The starting design is a 77-residue minibinder modelled against an ATPase from a Bacteroidota bacterium, with its first strand lying along the target and its second helix resting beside a target helix. The target sequence may represent a single domain of the protein. All structures and outcomes here are computational predictions, plausible but not measured or verified by experiment.

Target sequence: MGTIKQEHFIKAPAEDIYNALVNPFAIELWSGYPARMSEEEGSEFEIWEGDIAGRNLKFEKNRMIQQEWYFGEQEESSVVTIWLYKEKKGTRIKLEHTHVPDSEMEEMEKGWKRYYFDALKHYFEE

Starting design: MEVRSFRLYRDGRRYEIETVQRELPDGRRQLLEHTAYLDGREVARVRNLEELFDALGLTPTEAERRVAEEYARRVRQ

Backbone model:
Amino acid sequence: MGTIKQEHFIKAPAEDIYNALVNPFAIELWSGYPARMSEEEGSEFEIWEGDIAGRNLKFEKNRMIQQEWYFGEQEESSVVTIWLYKEKKGTRIKLEHTHVPDSEMEEMEKGWKRYYFDALKHYFEE
Amino acid sequence: MEVRSFRLYRDGRRYEIETVQRELPDGRRQLLEHTAYLDGREVARVRNLEELFDALGLTPTEAERRVAEEYARRVRQ
Repeated sequence: MGTIKQEHFIKAPAEDIYNALVNPFAIELWSGYPARMSEEEGSEFEIWEGDIAGRNLKFEKNRMIQQEWYFGEQEESSVVTIWLYKEKKGTRIKLEHTHVPDSEMEEMEKGWKRYYFDALKHYFEE
Repeated sequence: MEVRSFRLYRDGRRYEIETVQRELPDGRRQLLEHTAYLDGREVARVRNLEELFDALGLTPTEAERRVAEEYARRVRQ
């Protein structure tokens, strides 16, 4: 089991980025795939047609989102936390993803950058 | 029925889109109406994503076109 930590910067207000992470329609537009998502603690979600599925744990409006991501039969929950920090010309984003199976670490690290945050950046920055 | 809003960034403009939606019995979302605002002014009110892009004079991205086609398929449910 491993932990992924990344930092990204997107030239958009934190509230717009937060909205894009919790509104299922926005997720579909920036990801290009069906999604189910709600801003309710305990609710389950699916993104990329279910390739990523999990449960929402905690929300701090415009500041933080925390989710459990499902990796099948796992004794310890894999937890994703995304923090948003407002800066002068955009938003600094910190990612922490704990308890990632060792066999998934390399692909998950690349996927966060290539498919998640690069897509989100493209959505806001063209 | 729910009303949700999101932002669409295109060609240097920030649109606010309000979408009226409902959940189908199988859990999928059906979109009923979109209202677009630019600088607080309503600039479009349409019934589907294809009409939204047309009304705003925008060419949808590949991702956006895929989503629009999926929702058009759901309109008969």

On the binder's first strand, the backbone of Ser5 hydrogen-bonds to target Asn19 and Asn23, and that of Arg7 to target Tyr123, which binder Leu8 also touches. Binder Arg7, Tyr9 and Arg14 converge on target Asp16, with Arg14 also reaching Glu15. A largely hydrophobic patch around target Phe25 and Leu29 receives binder Phe6, Leu31, His34, Leu49, Val67 and Tyr71. Each candidate mutates the binder and is compared with the parent sequence, the best design up to that point.

The first candidate combines p.Ser5Gln and p.Ala63Tyr, and it ranks far lower than the starting design. Ser5 lies in the bonded stretch of the first strand, while Ala63, in the second helix, only grazes target Leu29 and Gly32. The model cannot place the mutant reliably. A tyrosine may be too bulky for position 63, but the two effects cannot be separated, and neither mutation is kept.

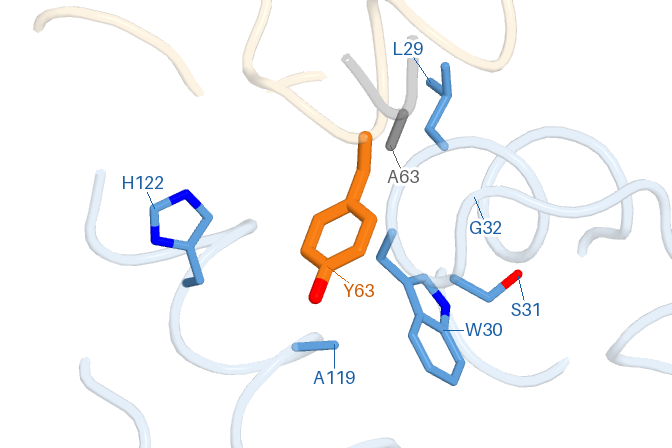
The p.Ala63Tyr site with target Leu29, Trp30, Ser31, Gly32, Ala119 and His122, showing the old side chain in gray, the new one in orange and target residues in blue. Dashes in these pictures mark polar contacts in a single prediction; the description keeps to bonds found in a majority of the models.

With p.Arg4Ser, predicted affinity rises sharply. This first-strand position only brushes target Asn23, before and after, so the contacts do not explain the gain. Possibly a small, uncharged side chain is easier to accommodate next to the backbone bonds of Ser5. This candidate becomes the parent sequence.

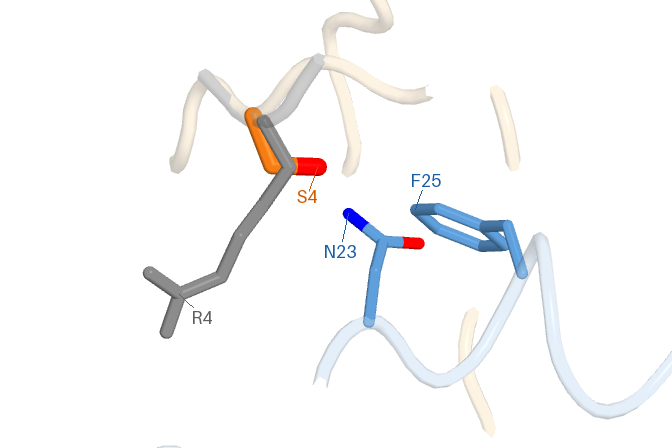
The p.Arg4Ser site with target Asn23 and Phe25.

The mutation p.Glu64Ile, in the second helix, is predicted to be harmful. Both side chains rest against target Leu29. Binder Leu49 gains contacts with target Glu28 and Leu29, but Ser5 loses its backbone bond to target Asn19 and Arg7 loses its packing there. The added hydrophobic contact apparently fails to compensate for a looser first strand, and Glu64 stays.

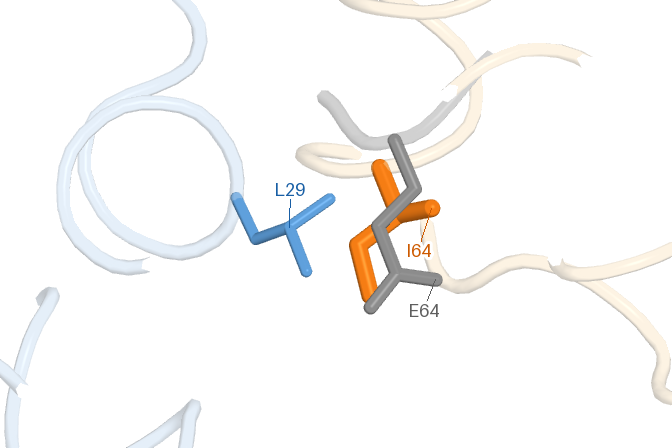
The p.Glu64Ile site with target Leu29.

The neighbouring p.Arg65Glu gives a predicted gain. Neither residue holds a lasting contact with the target, so the effect is probably indirect, perhaps through the seating of the second helix. Binder Val67 now reaches target Tyr33 and Pro34, and Phe53 reaches Leu29, although binder Arg29 loses its salt bridge to target Glu28 and Arg66 its bond to the Gly32 backbone. The mutation joins p.Arg4Ser in the parent sequence.

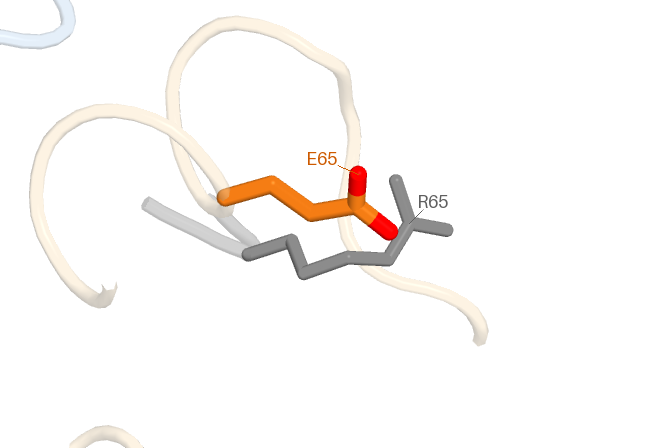
The p.Arg65Glu site, with no target residue near enough to draw.

Near the end of the same helix, p.Arg76Leu leaves predicted affinity about level. Neither side chain engages the target, and the mutation is not retained.

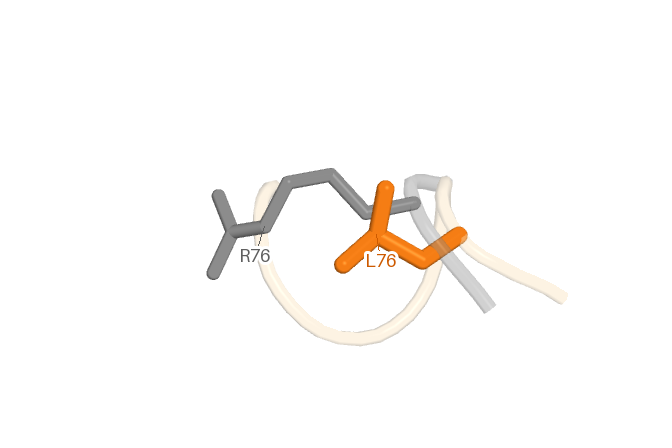
The p.Arg76Leu site, with no target residue within drawing range.

The charge reversal p.Arg28Glu, in the third strand, is predicted to be harmless. With no persistent target contact in either form, its charge seems to matter little. The parent sequence is unchanged.

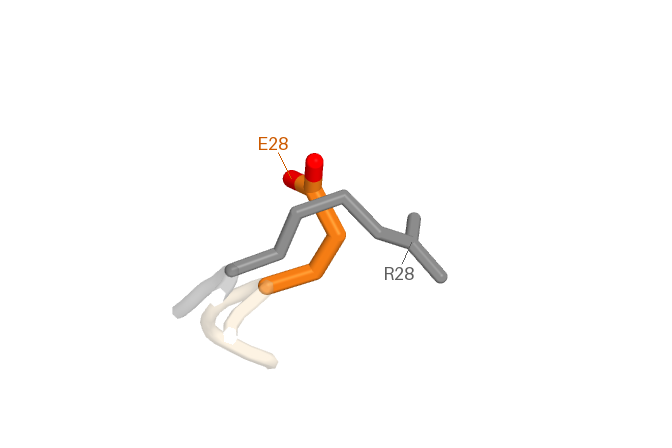
The p.Arg28Glu site, shown without target residues because none is close.

A candidate carrying p.Tyr9Arg and p.Ala63Ser is predicted to bind much more weakly. Tyr9 hydrogen-bonds to target Asp16 and lies against both Asp16 and Phe124. Arginine could in principle pair with the aspartate, but it only skims target Lys11, Ala12, Pro13, Tyr123 and Phe124. Ser63 keeps the same faint contacts as alanine. Loss of the tyrosine is the likelier cause, although the pair does not isolate it, and both mutations are dropped.

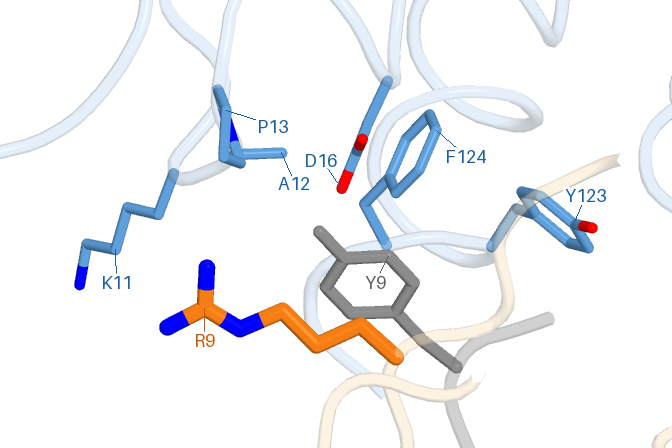
The p.Tyr9Arg site with target Lys11, Ala12, Pro13, Asp16, Tyr123 and Phe124.

With p.Val3Thr, early in the first strand, the ranking is essentially unchanged. The two side chains have similar shapes and neither settles against the target. The parent sequence keeps its valine.

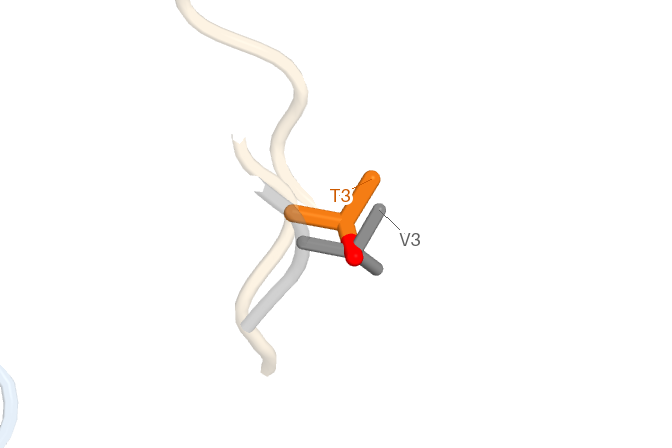
The p.Val3Thr site, with no target residue nearby.

Pairing p.Val3Thr with p.His34Leu yields a candidate that ranks higher. His34, in the third strand, touches target Phe25, whereas leucine makes no sustained target contact. Binder Arg29 now lies against target Pro24 and Phe25, and Arg66 recovers its bond to the Gly32 backbone, while the recently gained contacts of Phe53 and Val67 disappear. Because p.Val3Thr alone is neutral, p.His34Leu probably drives the gain, at least alongside Thr3, perhaps by letting its neighbours settle around Phe25. Both mutations enter the parent sequence.

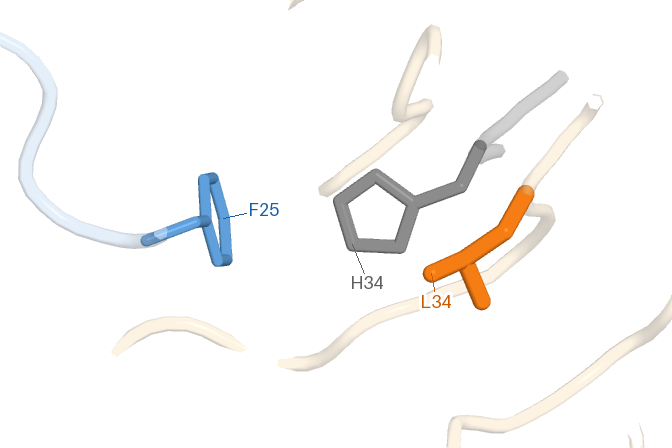
The p.His34Leu site with target Phe25.

The mutation p.Tyr9Glu causes a large predicted loss. Glutamate still touches target Phe124, but it replaces the hydrogen bond to Asp16 with a negative charge beside that acid, which is likely to repel. Since arginine also fails to engage Asp16, the position seems to need tyrosine's combination of ring and hydroxyl more than any charge. Tyr9 is retained.

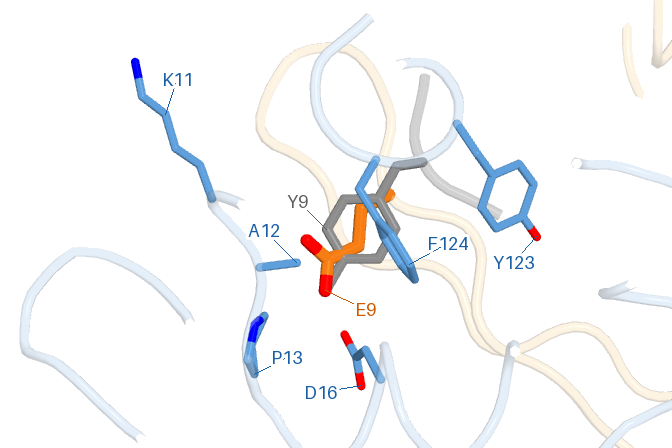
The p.Tyr9Glu site with target Lys11, Ala12, Pro13, Asp16, Tyr123 and Phe124.

For p.Ser5Thr, predicted affinity holds roughly steady. The bonds to target Asn19 and Asn23 persist, as suits an interaction made through the binder's backbone. Threonine is tolerated but is not adopted.

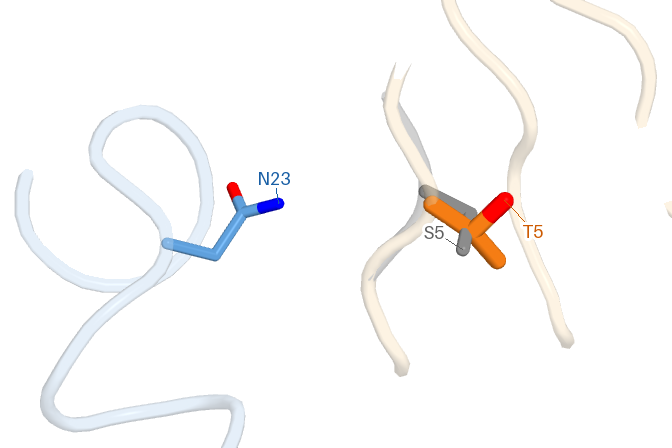
The p.Ser5Thr site with target Asn23.

The candidate with p.Phe6Glu ranks far lower. The first-strand phenylalanine sits among target Asn23, Phe25, Ala26 and Leu29. Glutamate hydrogen-bonds to Asn23 and still touches Phe25 and Ala26, but it misses Leu29, and binder Arg7 loses its backbone bond to target Asn19. One new hydrogen bond probably cannot offset placing a charge in this hydrophobic patch, and Phe6 stays.

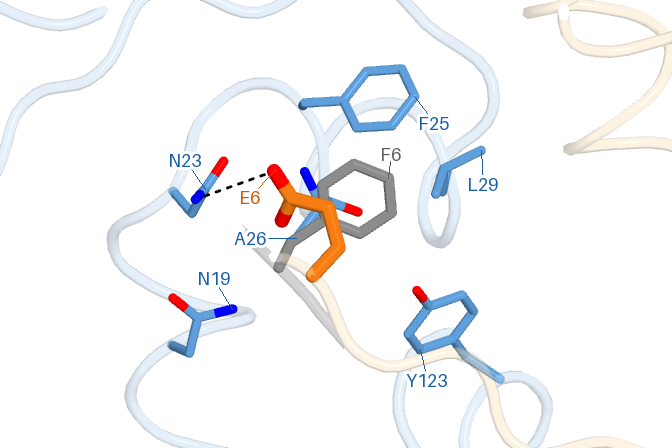
The p.Phe6Glu site with target Asn19, Asn23, Phe25, Ala26, Leu29 and Tyr123.

Together, p.Leu8Phe and p.Glu70Tyr are predicted to be very harmful. Phe8 keeps leucine's contact with target Tyr123 and adds Leu29, while Tyr70, in the second helix, lies against target Pro34, which glutamate only grazes. However, the backbone bonds from binder Ser5 to target Asn19 and Asn23, and from Arg7 to Asn19, are lost. The larger ring at position 8 may displace the strand, though either mutation could contribute. Neither is carried forward.

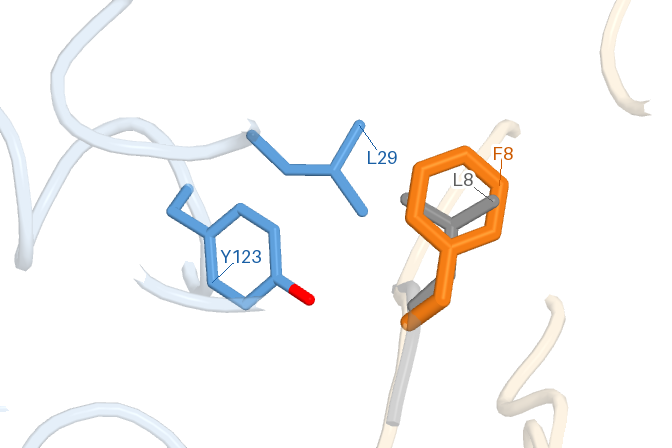
The p.Leu8Phe site with target Leu29 and Tyr123.

With p.Leu8Met alone, predicted affinity falls steeply. Methionine contacts target Leu29 in place of Tyr123, and the same backbone bonds disappear. A change at this position is therefore enough to loosen the modelled strand, which suggests that leucine's branched shape matters beyond its hydrophobicity. Leu8 remains.

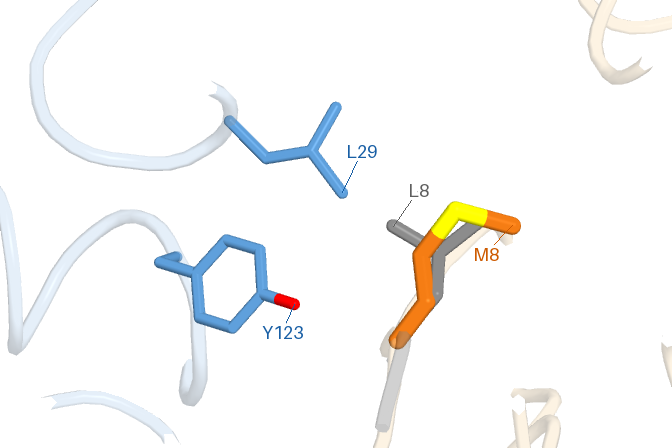
The p.Leu8Met site with target Leu29 and Tyr123.

The combination of p.Leu8Ser and p.Val67Glu is predicted to bind far more weakly. Serine hardly reaches target Leu29 or Tyr123. Val67 nestles against target Glu28, Leu29 and Gly32, but in the mutant the binder shifts and Glu67 merely brushes target Tyr115. The same first-strand bonds are lost again. A cavity at position 8 and an acid near target Glu28 are both plausible causes, and both mutations are discarded.

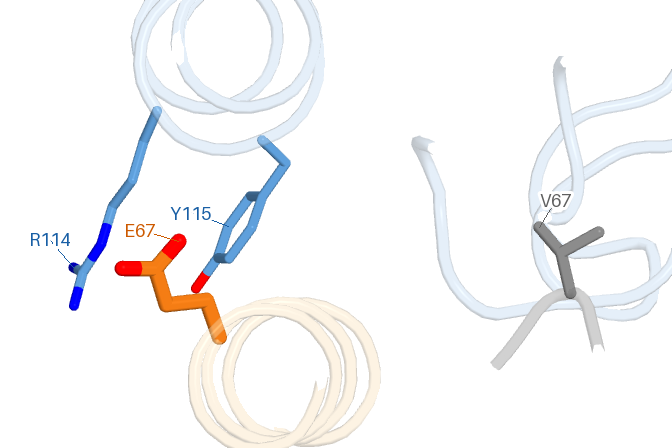
The p.Val67Glu site with target Arg114 and Tyr115, with the old binder laid onto the new pose.

The loop mutation p.Asp11Glu is predicted to be neutral. Asp11 sits near the similarly charged target Glu126, whereas glutamate has no regular target contact. That repulsion appears to cost little, and the parent sequence stands.

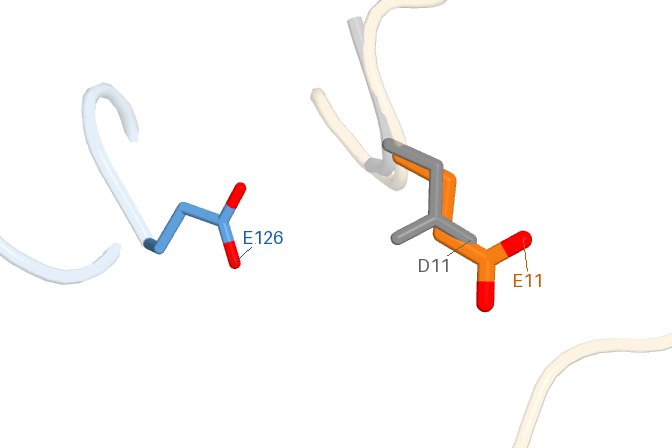
The p.Asp11Glu site with target Glu126.

In the second strand, p.Arg14Leu produces a large predicted loss. Arginine forms a salt bridge with target Asp16, which the uncharged leucine scarcely touches. Binder Arg7 also loses its packing and backbone bond at target Asn19, suggesting that the bridge helps hold the adjacent strand in place. Arg14 is kept.

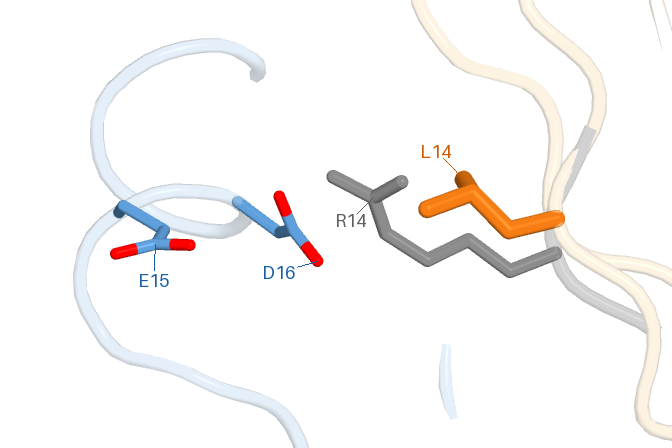
The p.Arg14Leu site with target Glu15 and Asp16.

The best design overall carries p.Val3Thr, p.Arg4Ser, p.His34Leu and p.Arg65Glu. It ranks far higher than the starting design and has a confidently predicted interface, although none of the new side chains is itself a firm target contact.

Final design: METSSFRLYRDGRRYEIETVQRELPDGRRQLLELTAYLDGREVARVRNLEELFDALGLTPTEAEERVAEEYARRVRQ

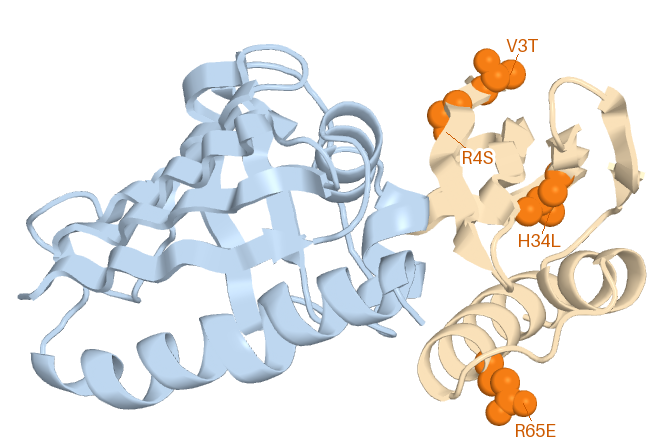
The final complex, with the target in pale blue, the binder in pale orange and the side chains that differ from the start as orange spheres.

Against this target, the predictions favor a binder whose first strand keeps its backbone bonds to target Asn19, Asn23 and Tyr123. That strand does best with serine rather than arginine at position 4, serine or threonine at 5, an aromatic Phe6 against target Phe25, Ala26 and Leu29, and a branched Leu8 against Tyr123. Target Asp16 is best met by the positive charges of binder Arg7 and Arg14 and by Tyr9, which also covers target Phe124. Binder Arg29, Leu31, Val67 and Tyr71 complete the modelled surface around target Phe25, Glu28 and Leu29, though none is tested alone. Nearby, the predictions prefer glutamate at 64 and 65 and leucine at 34, while positions 3, 11, 28 and 76 tolerate the changes tried. They disfavor acids facing Asp16 or the hydrophobic patch, removal of the Arg14 charge, and extra hydrophobic contact gained at the expense of the first strand's backbone bonds.